# Mutating a nanobody against Arabidopsis FAD synthetase 1

Target, chloroplastic FAD synthetase 1 (RIBF1) from Arabidopsis thaliana: AEGLSPVAGGIVALGKFDALHIGHRELAIQAARIGTPYLLSFVGLAEVLGWKPRAPIVAKCDRKRVLSSWASYCGNIAPVEFEIEFASVRHLNPQQFVEKLSRELRVCGVVAGENYRFGYRASGDASELVRLCKDFGISAYIINSVMDKNQVSVNTEEEDSKSKERGQVSSTRVRHALAAGDVRYVTELLGRPHRVISRTRTQDLTSKRGRISLQTSSLLNLPPGNGVYKACSLIVGDKHPISCKVIVDTSNLYIETEEERFHNSDESQEFQLLGIEFG

Starting nanobody: ELQLVESGGGLVQAGGSLTVSCAASGRTFSDYAMGWSRQAPGKERELVAGITSGGSTYYADTVKGRFTISRDNAKNTLYLQMNSLKPEDTAMYYCAAKPSYWYDYSDDYDYWGQGTQVTVSG

Predicted starting complex, target first:
Amino acid sequence: AEGLSPVAGGIVALGKFDALHIGHRELAIQAARIGTPYLLSFVGLAEVLGWKPRAPIVAKCDRKRVLSSWASYCGNIAPVEFEIEFASVRHLNPQQFVEKLSRELRVCGVVAGENYRFGYRASGDASELVRLCKDFGISAYIINSVMDKNQVSVNTEEEDSKSKERGQVSSTRVRHALAAGDVRYVTELLGRPHRVISRTRTQDLTSKRGRISLQTSSLLNLPPGNGVYKACSLIVGDKHPISCKVIVDTSNLYIETEEERFHNSDESQEFQLLGIEFG
Amino acid sequence: ELQLVESGGGLVQAGGSLTVSCAASGRTFSDYAMGWSRQAPGKERELVAGITSGGSTYYADTVKGRFTISRDNAKNTLYLQMNSLKPEDTAMYYCAAKPSYWYDYSDDYDYWGQGTQVTVSG
């Protein structure tokens, strides 16, 4: 065990796992069919690439809950994220990266999508991944893309062939659907209701006639666009979800519920995490 | 910091041609896969073309054979040559970037420019 990486002997899914959408879930499912599933995530990309940070689709503190919910698809073993600093791998060519997986991380296998690119300047593709993994004694499995089918009202058997031309499930589609306020479509893309996490001052949890007001600056991840959302749930700690209506505007998020006294039992804490599920 | 600035949009007659370009600054251009997306009023954003840092290309079926994506790494510039333009090509065209590593979905770009308008009349 000494000197072994946390993913030694595992099957790692390769990709960008920002949204944990149904395409990401499929990679984890396939990894779990072969062995112990991991998601290999890169951190530090924005700093290295000089990009302005964006609000994440999934709050960092909520990622484990989402992955745990995949356990039923993954043989009762929730996939685990393993993080690698992007700076440490950005210059590796495809062979060097696969060598790292084999010799340093000691993985048994990898799962990647058919459009996967890797290595410096994206010089490796899915075919190269398979060939290199064989050379280094790692199993490699290439998974067909999960396609974005239209909304339910337009999906028929005849429309499935046309849907393949509309593209794959992606984080970009999730972000656009959220911006449009289309939370039902977001649920289809994510395979779960979208949950927004707020780090909220305890004093702000005091309802005025069933309404709680939060600043959008307190949100840890991307909310849906401005609008009124009637079928929402408020989650405070381990308590049962509370039905609510949520109104989103540019600066504020208003939560309306029938419960007038709303706060956790520990008023000594200055801040609390609040979950808001849309749909 | 990476900045993407599109240019070259304008009004063009149906059947005509236009080249849009995207200047990248602040970071090494060759570290990125690049793409062009477009958004017409009332429609969803559509990826029309992509190019890896190594030069491999992708095209949407709606533009295949008419549009050509290219890059000049020495000038940090991305191009989209659009031929045989149709009124349905009218849209705001956005330059987009993602790391050259480990992307498995073709329209999952991380960074976007502000766009340049292309209008095709007739």

The target site combines a hydrophobic patch (Phe42, Leu49, Trp51, Phe86), a loop bearing Arg117 and Arg121, and a polar stretch around Thr172. The nanobody engages it mainly through its third binding loop, CDR3. Numbering is sequential along each chain.

All structures and binding outcomes here come from computed models of the complex, not from measurements.

## Phenylalanine in place of Tyr103, leucine in place of Tyr105

In CDR3, Tyr103 touches target Lys16 and shares a backbone hydrogen bond with Arg117, while Tyr105 contacts target His21, Gly23 and Gln168. Predicted binding is slightly improved, and both mutations are kept.

The nanobody shifts: Phe103 adds target Gly15, Phe42 and Leu45, and Leu105 rests on target Arg117. Better hydrophobic packing may help, though neither mutation is tested alone.

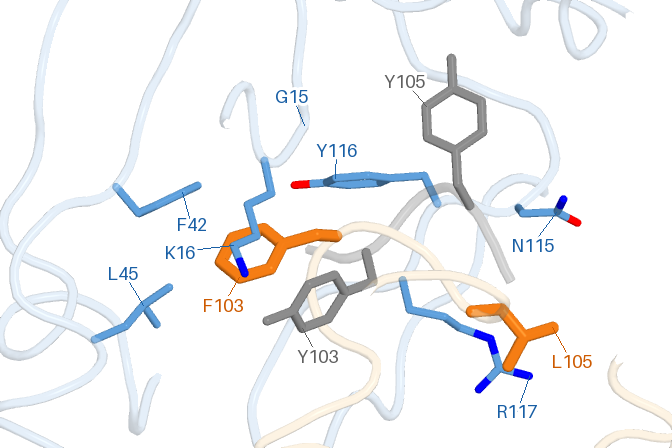
Phenylalanine 103 and leucine 105 (orange) replace tyrosines (gray) near target Lys16, Phe42, Leu45 and Arg117 (blue). Here and below, any dashes link polar atoms that lie close in one sampled model; the discussion ignores those that don't recur across predictions.

## Tyrosine in place of Phe103 and Ser106, serine in place of Leu105

Phe103 and Leu105 hold the contacts just described, and Ser106 grazes target Asn115 and Gln168. Computed binding goes down. No reliable pose emerges to show why.

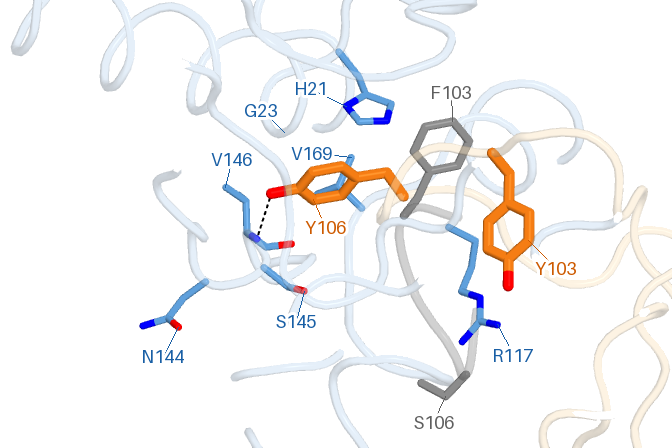
Tyrosines introduced at 103 and 106, with the old binder overlaid on the new pose, near target His21 and Arg117.

## Tyrosine in place of Phe103, glutamate in place of Asp108

Phe103 meets the hydrophobic patch, and CDR3's Asp108 forms salt bridges with target Lys16 and Arg54. The calculation disfavors this mutant. Glutamate's extra length might disturb those bridges, but the pose is too uncertain to tell.

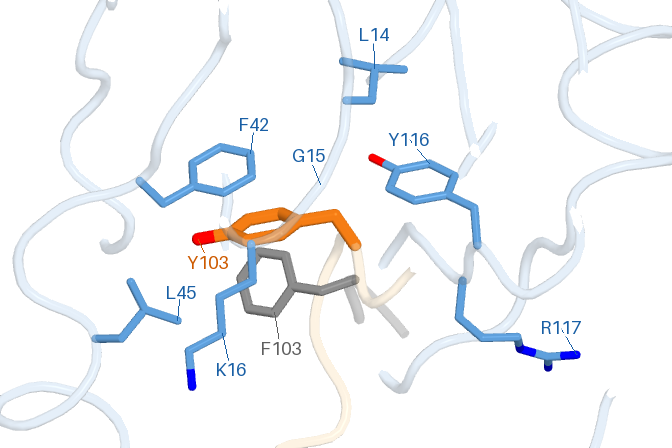
Tyrosine in place of Phe103, near target Lys16, Phe42 and Leu45.

## Methionine in place of Arg27, leucine in place of Pro99

Arg27 in CDR1 hydrogen-bonds to the backbone of target Leu49 and Gly50; Pro99 in CDR3 lies against target Leu49 and Trp51. Predicted binding is reduced.

Leu99 additionally reaches target Leu45 and Phe86, but Met27 makes no lasting contact and Phe103 loses packing. These losses may outweigh the gain.

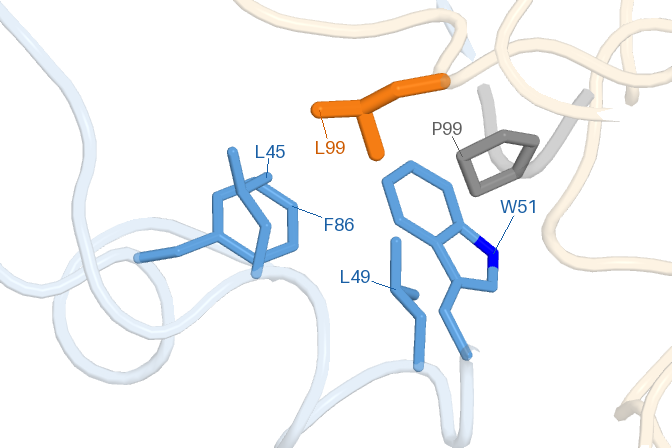
Leucine in place of Pro99, among target Leu45, Leu49, Trp51 and Phe86.

## Glutamate in place of Ser30, tyrosine in place of Phe103

Ser30 in CDR1 brushes target Arg121, while Phe103 touches the hydrophobic patch. Computed binding drops.

Glu30 forms a salt bridge with target Arg121, and Tyr103 hydrogen-bonds to target Phe42's backbone. However, the nanobody moves and its Trp102 leaves target Phe86, possibly costing more than the new bonds provide.

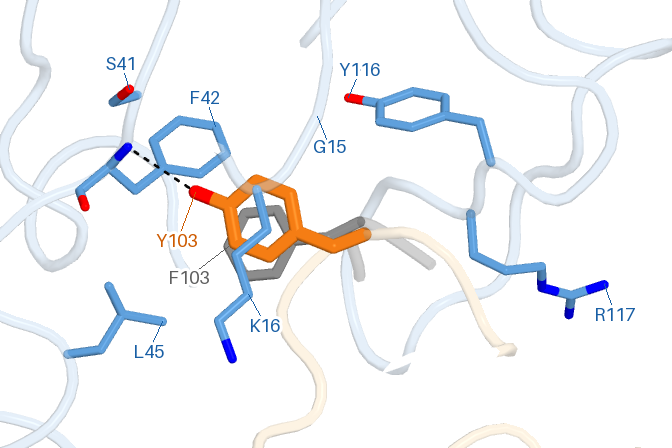
Tyrosine in place of Phe103, beside target Lys16 and Phe42.

## Glycine in place of Lys98, tyrosine in place of Phe103

Lys98, early in CDR3, only grazes target Trp51; Phe103 lies against target Phe42 and Leu45. The calculation favors this mutant, making it the best design so far.

Tyr103 retains just its backbone bond to target Arg117, while binder Arg45, Tyr58 and Pro99 gain contacts. Glycine's flexibility may let the loop settle differently, but its effect is not isolated.

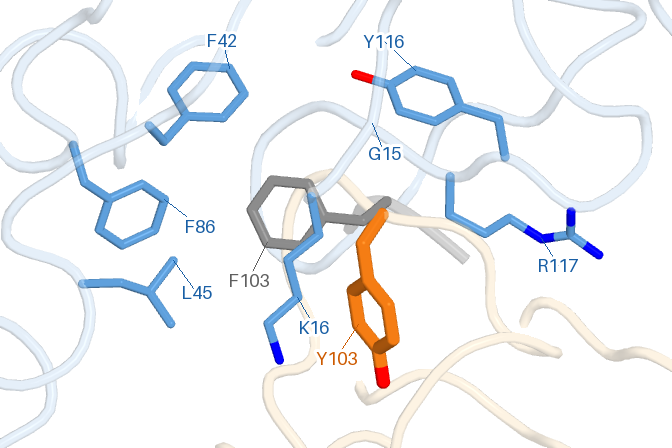
Tyrosine in place of Phe103, with target Phe42, Phe86 and Arg117.

## Aspartate in place of Ser53, serine in place of Gly54, lysine in place of Gly98

In CDR2, Ser53 and Gly54 hydrogen-bond with target Arg121; Gly98 scarcely reaches target Trp51. Predicted binding is reduced.

Asp53 gains a salt bridge to target Arg121, but Ser54 loses glycine's backbone bond and the pose changes. Backbone fit may matter more here than charge.

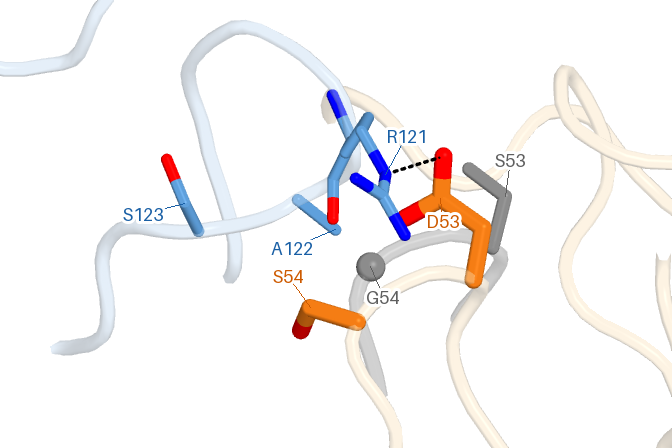
Aspartate and serine introduced at 53 and 54, near target Arg121, Ala122 and Ser123.

## Alanine in place of Gly50, lysine in place of Gly98

The binder's Gly50, in CDR2, has no stable target contact, and Gly98 skims target Trp51. This mutant is disfavored by the calculation.

Neither replacement adds contact, and binder Arg45 and Thr57 lose backbone hydrogen bonds, suggesting an indirect effect.

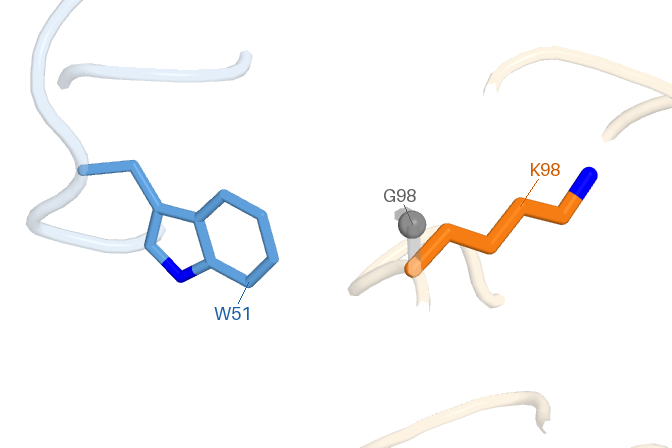
Lysine in place of Gly98, near target Trp51.

## Aspartate in place of Ser56, lysine in place of Gly98

Ser56 in CDR2 hydrogen-bonds to target Arg117, while Gly98 sits at the interface's fringe. Computed binding goes down.

Asp56 makes a salt bridge with that arginine, but binder Arg45 and Thr57 again lose their bonds, which may offset it.

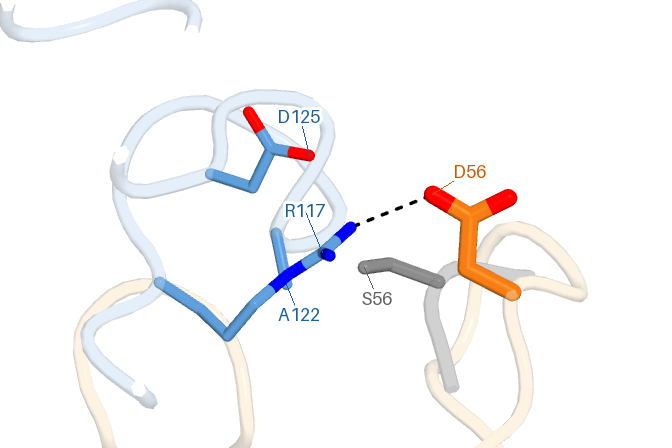
Aspartate in place of Ser56, with target Arg117, Ala122 and Asp125.

## Tyrosine in place of Ala33, lysine in place of Gly98

Neither Ala33 in CDR1 nor Gly98 firmly contacts the target. Predicted binding is greatly reduced. Tyrosine might crowd the binder's loops, but there is no dependable pose to confirm this.

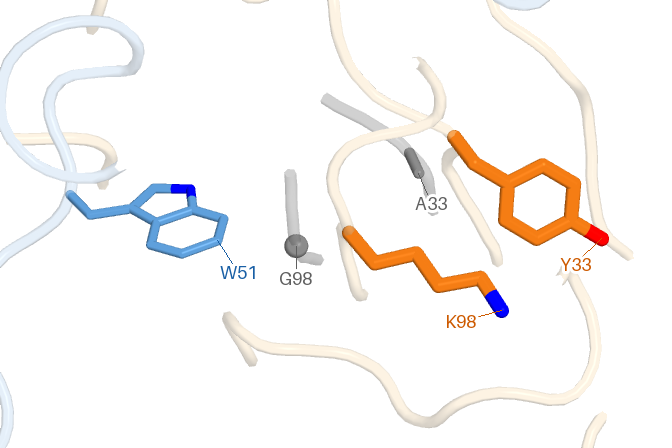
Tyrosine and lysine introduced at 33 and 98, with target Trp51.

## Lysine in place of Gly98, glutamate in place of Tyr101

Gly98 brushes target Trp51, whereas CDR3's Tyr101 packs against target Phe86, Tyr120 and Arg121. Computed binding goes up, and both mutations carry forward.

Lys98 makes no persistent contact, and Glu101 only grazes target Arg117, Arg121 and Ala122. Binder Leu2 and Arg27 gain packing on target Trp51. Negative charge may suit the nearby arginines, though direct contacts do not explain the gain.

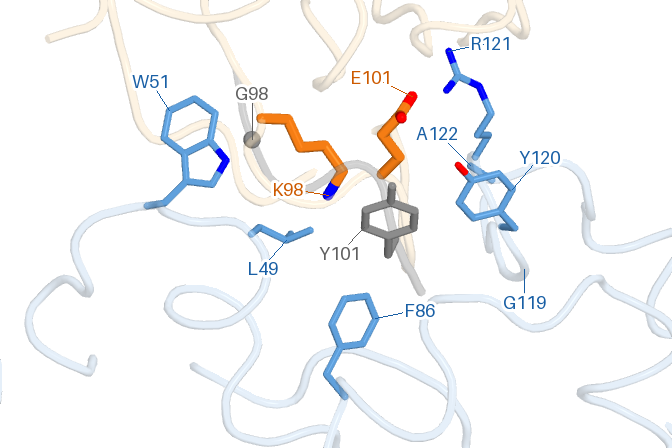
Lysine and glutamate introduced at 98 and 101, with target Trp51, Phe86 and Arg121.

## Arginine in place of Lys98, tyrosine in place of Glu101

Lys98 has no steady partner, and Glu101 lightly touches the target's arginine-bearing loop. The calculation strongly disfavors this mutant.

Tyr101 regains its packing and Arg98 grazes target Trp51, but binder Arg27 loses its hydrogen bonds, a possible cause.

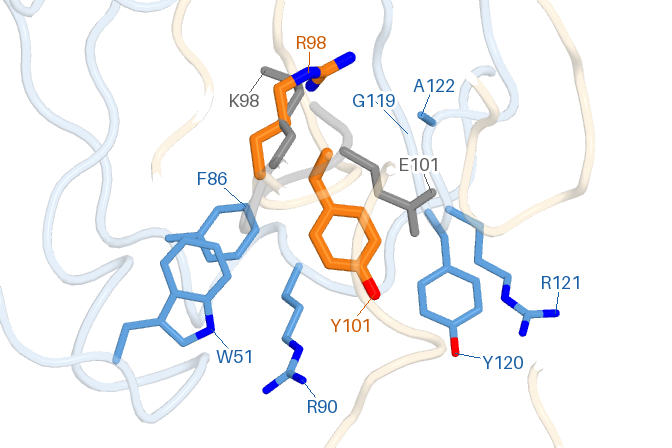
Arginine and tyrosine introduced at 98 and 101, with target Trp51, Phe86 and Tyr120.

## Tyrosine in place of Glu101, phenylalanine in place of Tyr109

Glu101 skims the same loop, and Tyr109 in CDR3 hydrogen-bonds through its backbone to target Thr172. Computed binding falls sharply. The nanobody cannot be placed reliably, leaving the cause unclear.

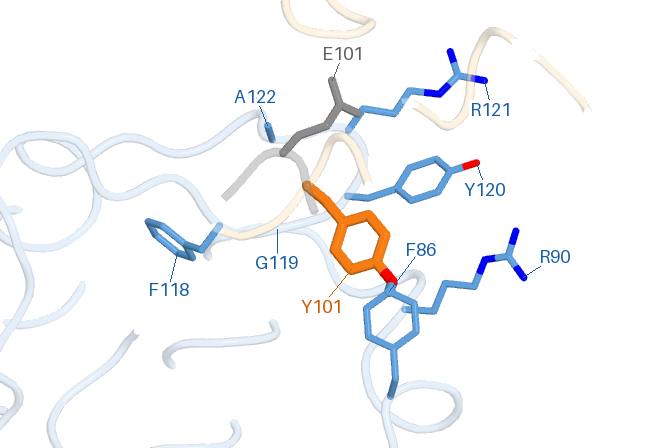
Tyrosine in place of Glu101, with the old binder overlaid on the new pose, near target Phe86 and Tyr120.

## Tyrosine in place of Ser53 and Glu101

Both original residues lightly touch target Arg121. Predicted binding is much reduced.

Both tyrosines pack against that arginine, while binder Leu2, Arg27 and Tyr32 lose their packing on target Trp51. Added bulk may compromise the fit elsewhere.

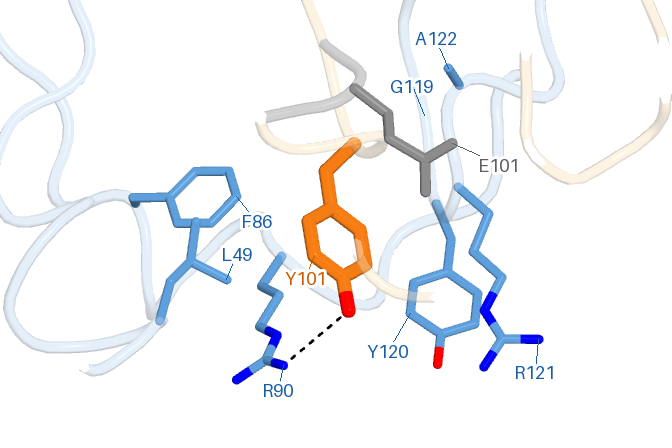
Tyrosine in place of Glu101, among target Leu49, Phe86, Tyr120 and Arg121.

## Glycine in place of Ser100, tyrosine in place of Glu101

Ser100 in CDR3 rests on target Leu45, next to the loosely engaged Glu101. Computed binding goes down steeply.

Gly100 forms a backbone bond with target Arg121, and Tyr101 meets target Leu45 and Phe86. The nanobody shifts and its Arg27 loses its hydrogen bonds. Restored Tyr101 is common to these last four losses and probably contributes.

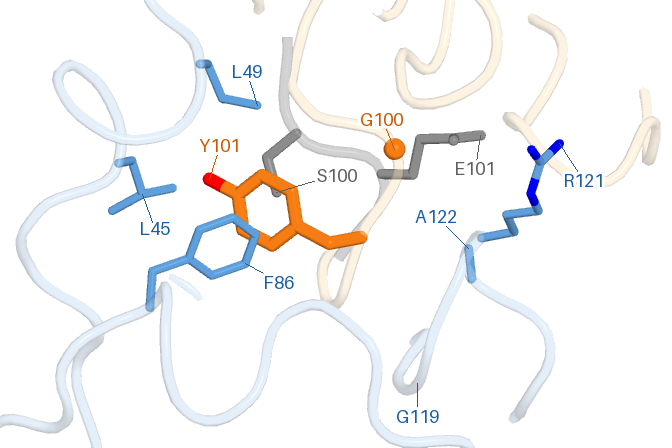
Glycine and tyrosine introduced at 100 and 101, with target Leu45, Phe86 and Arg121.

## What the predictions favor

The best design overall: ELQLVESGGGLVQAGGSLTVSCAASGRTFSDYAMGWSRQAPGKERELVAGITSGGSTYYADTVKGRFTISRDNAKNTLYLQMNSLKPEDTAMYYCAAKPSEWYDLSDDYDYWGQGTQVTVSG

Its net mutations are glutamate in place of Tyr101 and leucine in place of Tyr105. Predicted binding is far better than at the start, with moderate confidence in the modelled interface.

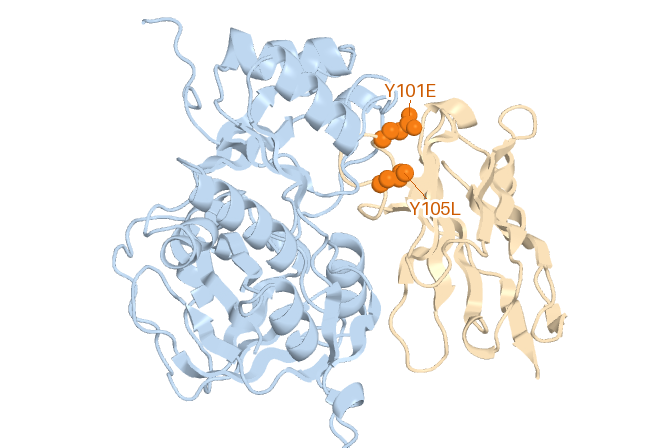
The final complex, with the target pale blue, the binder pale orange and the changed side chains at 101 and 105 as orange spheres.

The predictions favor an aromatic core, with binder Trp102 against target Phe42, Phe86 and Phe118, and Tyr103 beside it; phenylalanine also fits at 103. Binder Leu2, Arg27, Tyr32, Pro99 and Tyr111 surround target Trp51, with Arg27 also bonding to the nearby backbone. Acidic residues serve the polar side: Asp107 hydrogen-bonds to target Ser171 and Thr172, and Asp110 pairs with target Arg54. Most of these positions are never varied, so their roles are inferred from contacts.

Although always tested alongside other mutations, glutamate is favored over tyrosine at 101 and, more tentatively, leucine at 105. The predictions discourage bulky rings at binder positions 33 and 53, and new salt bridges or packing gained at the expense of existing contacts.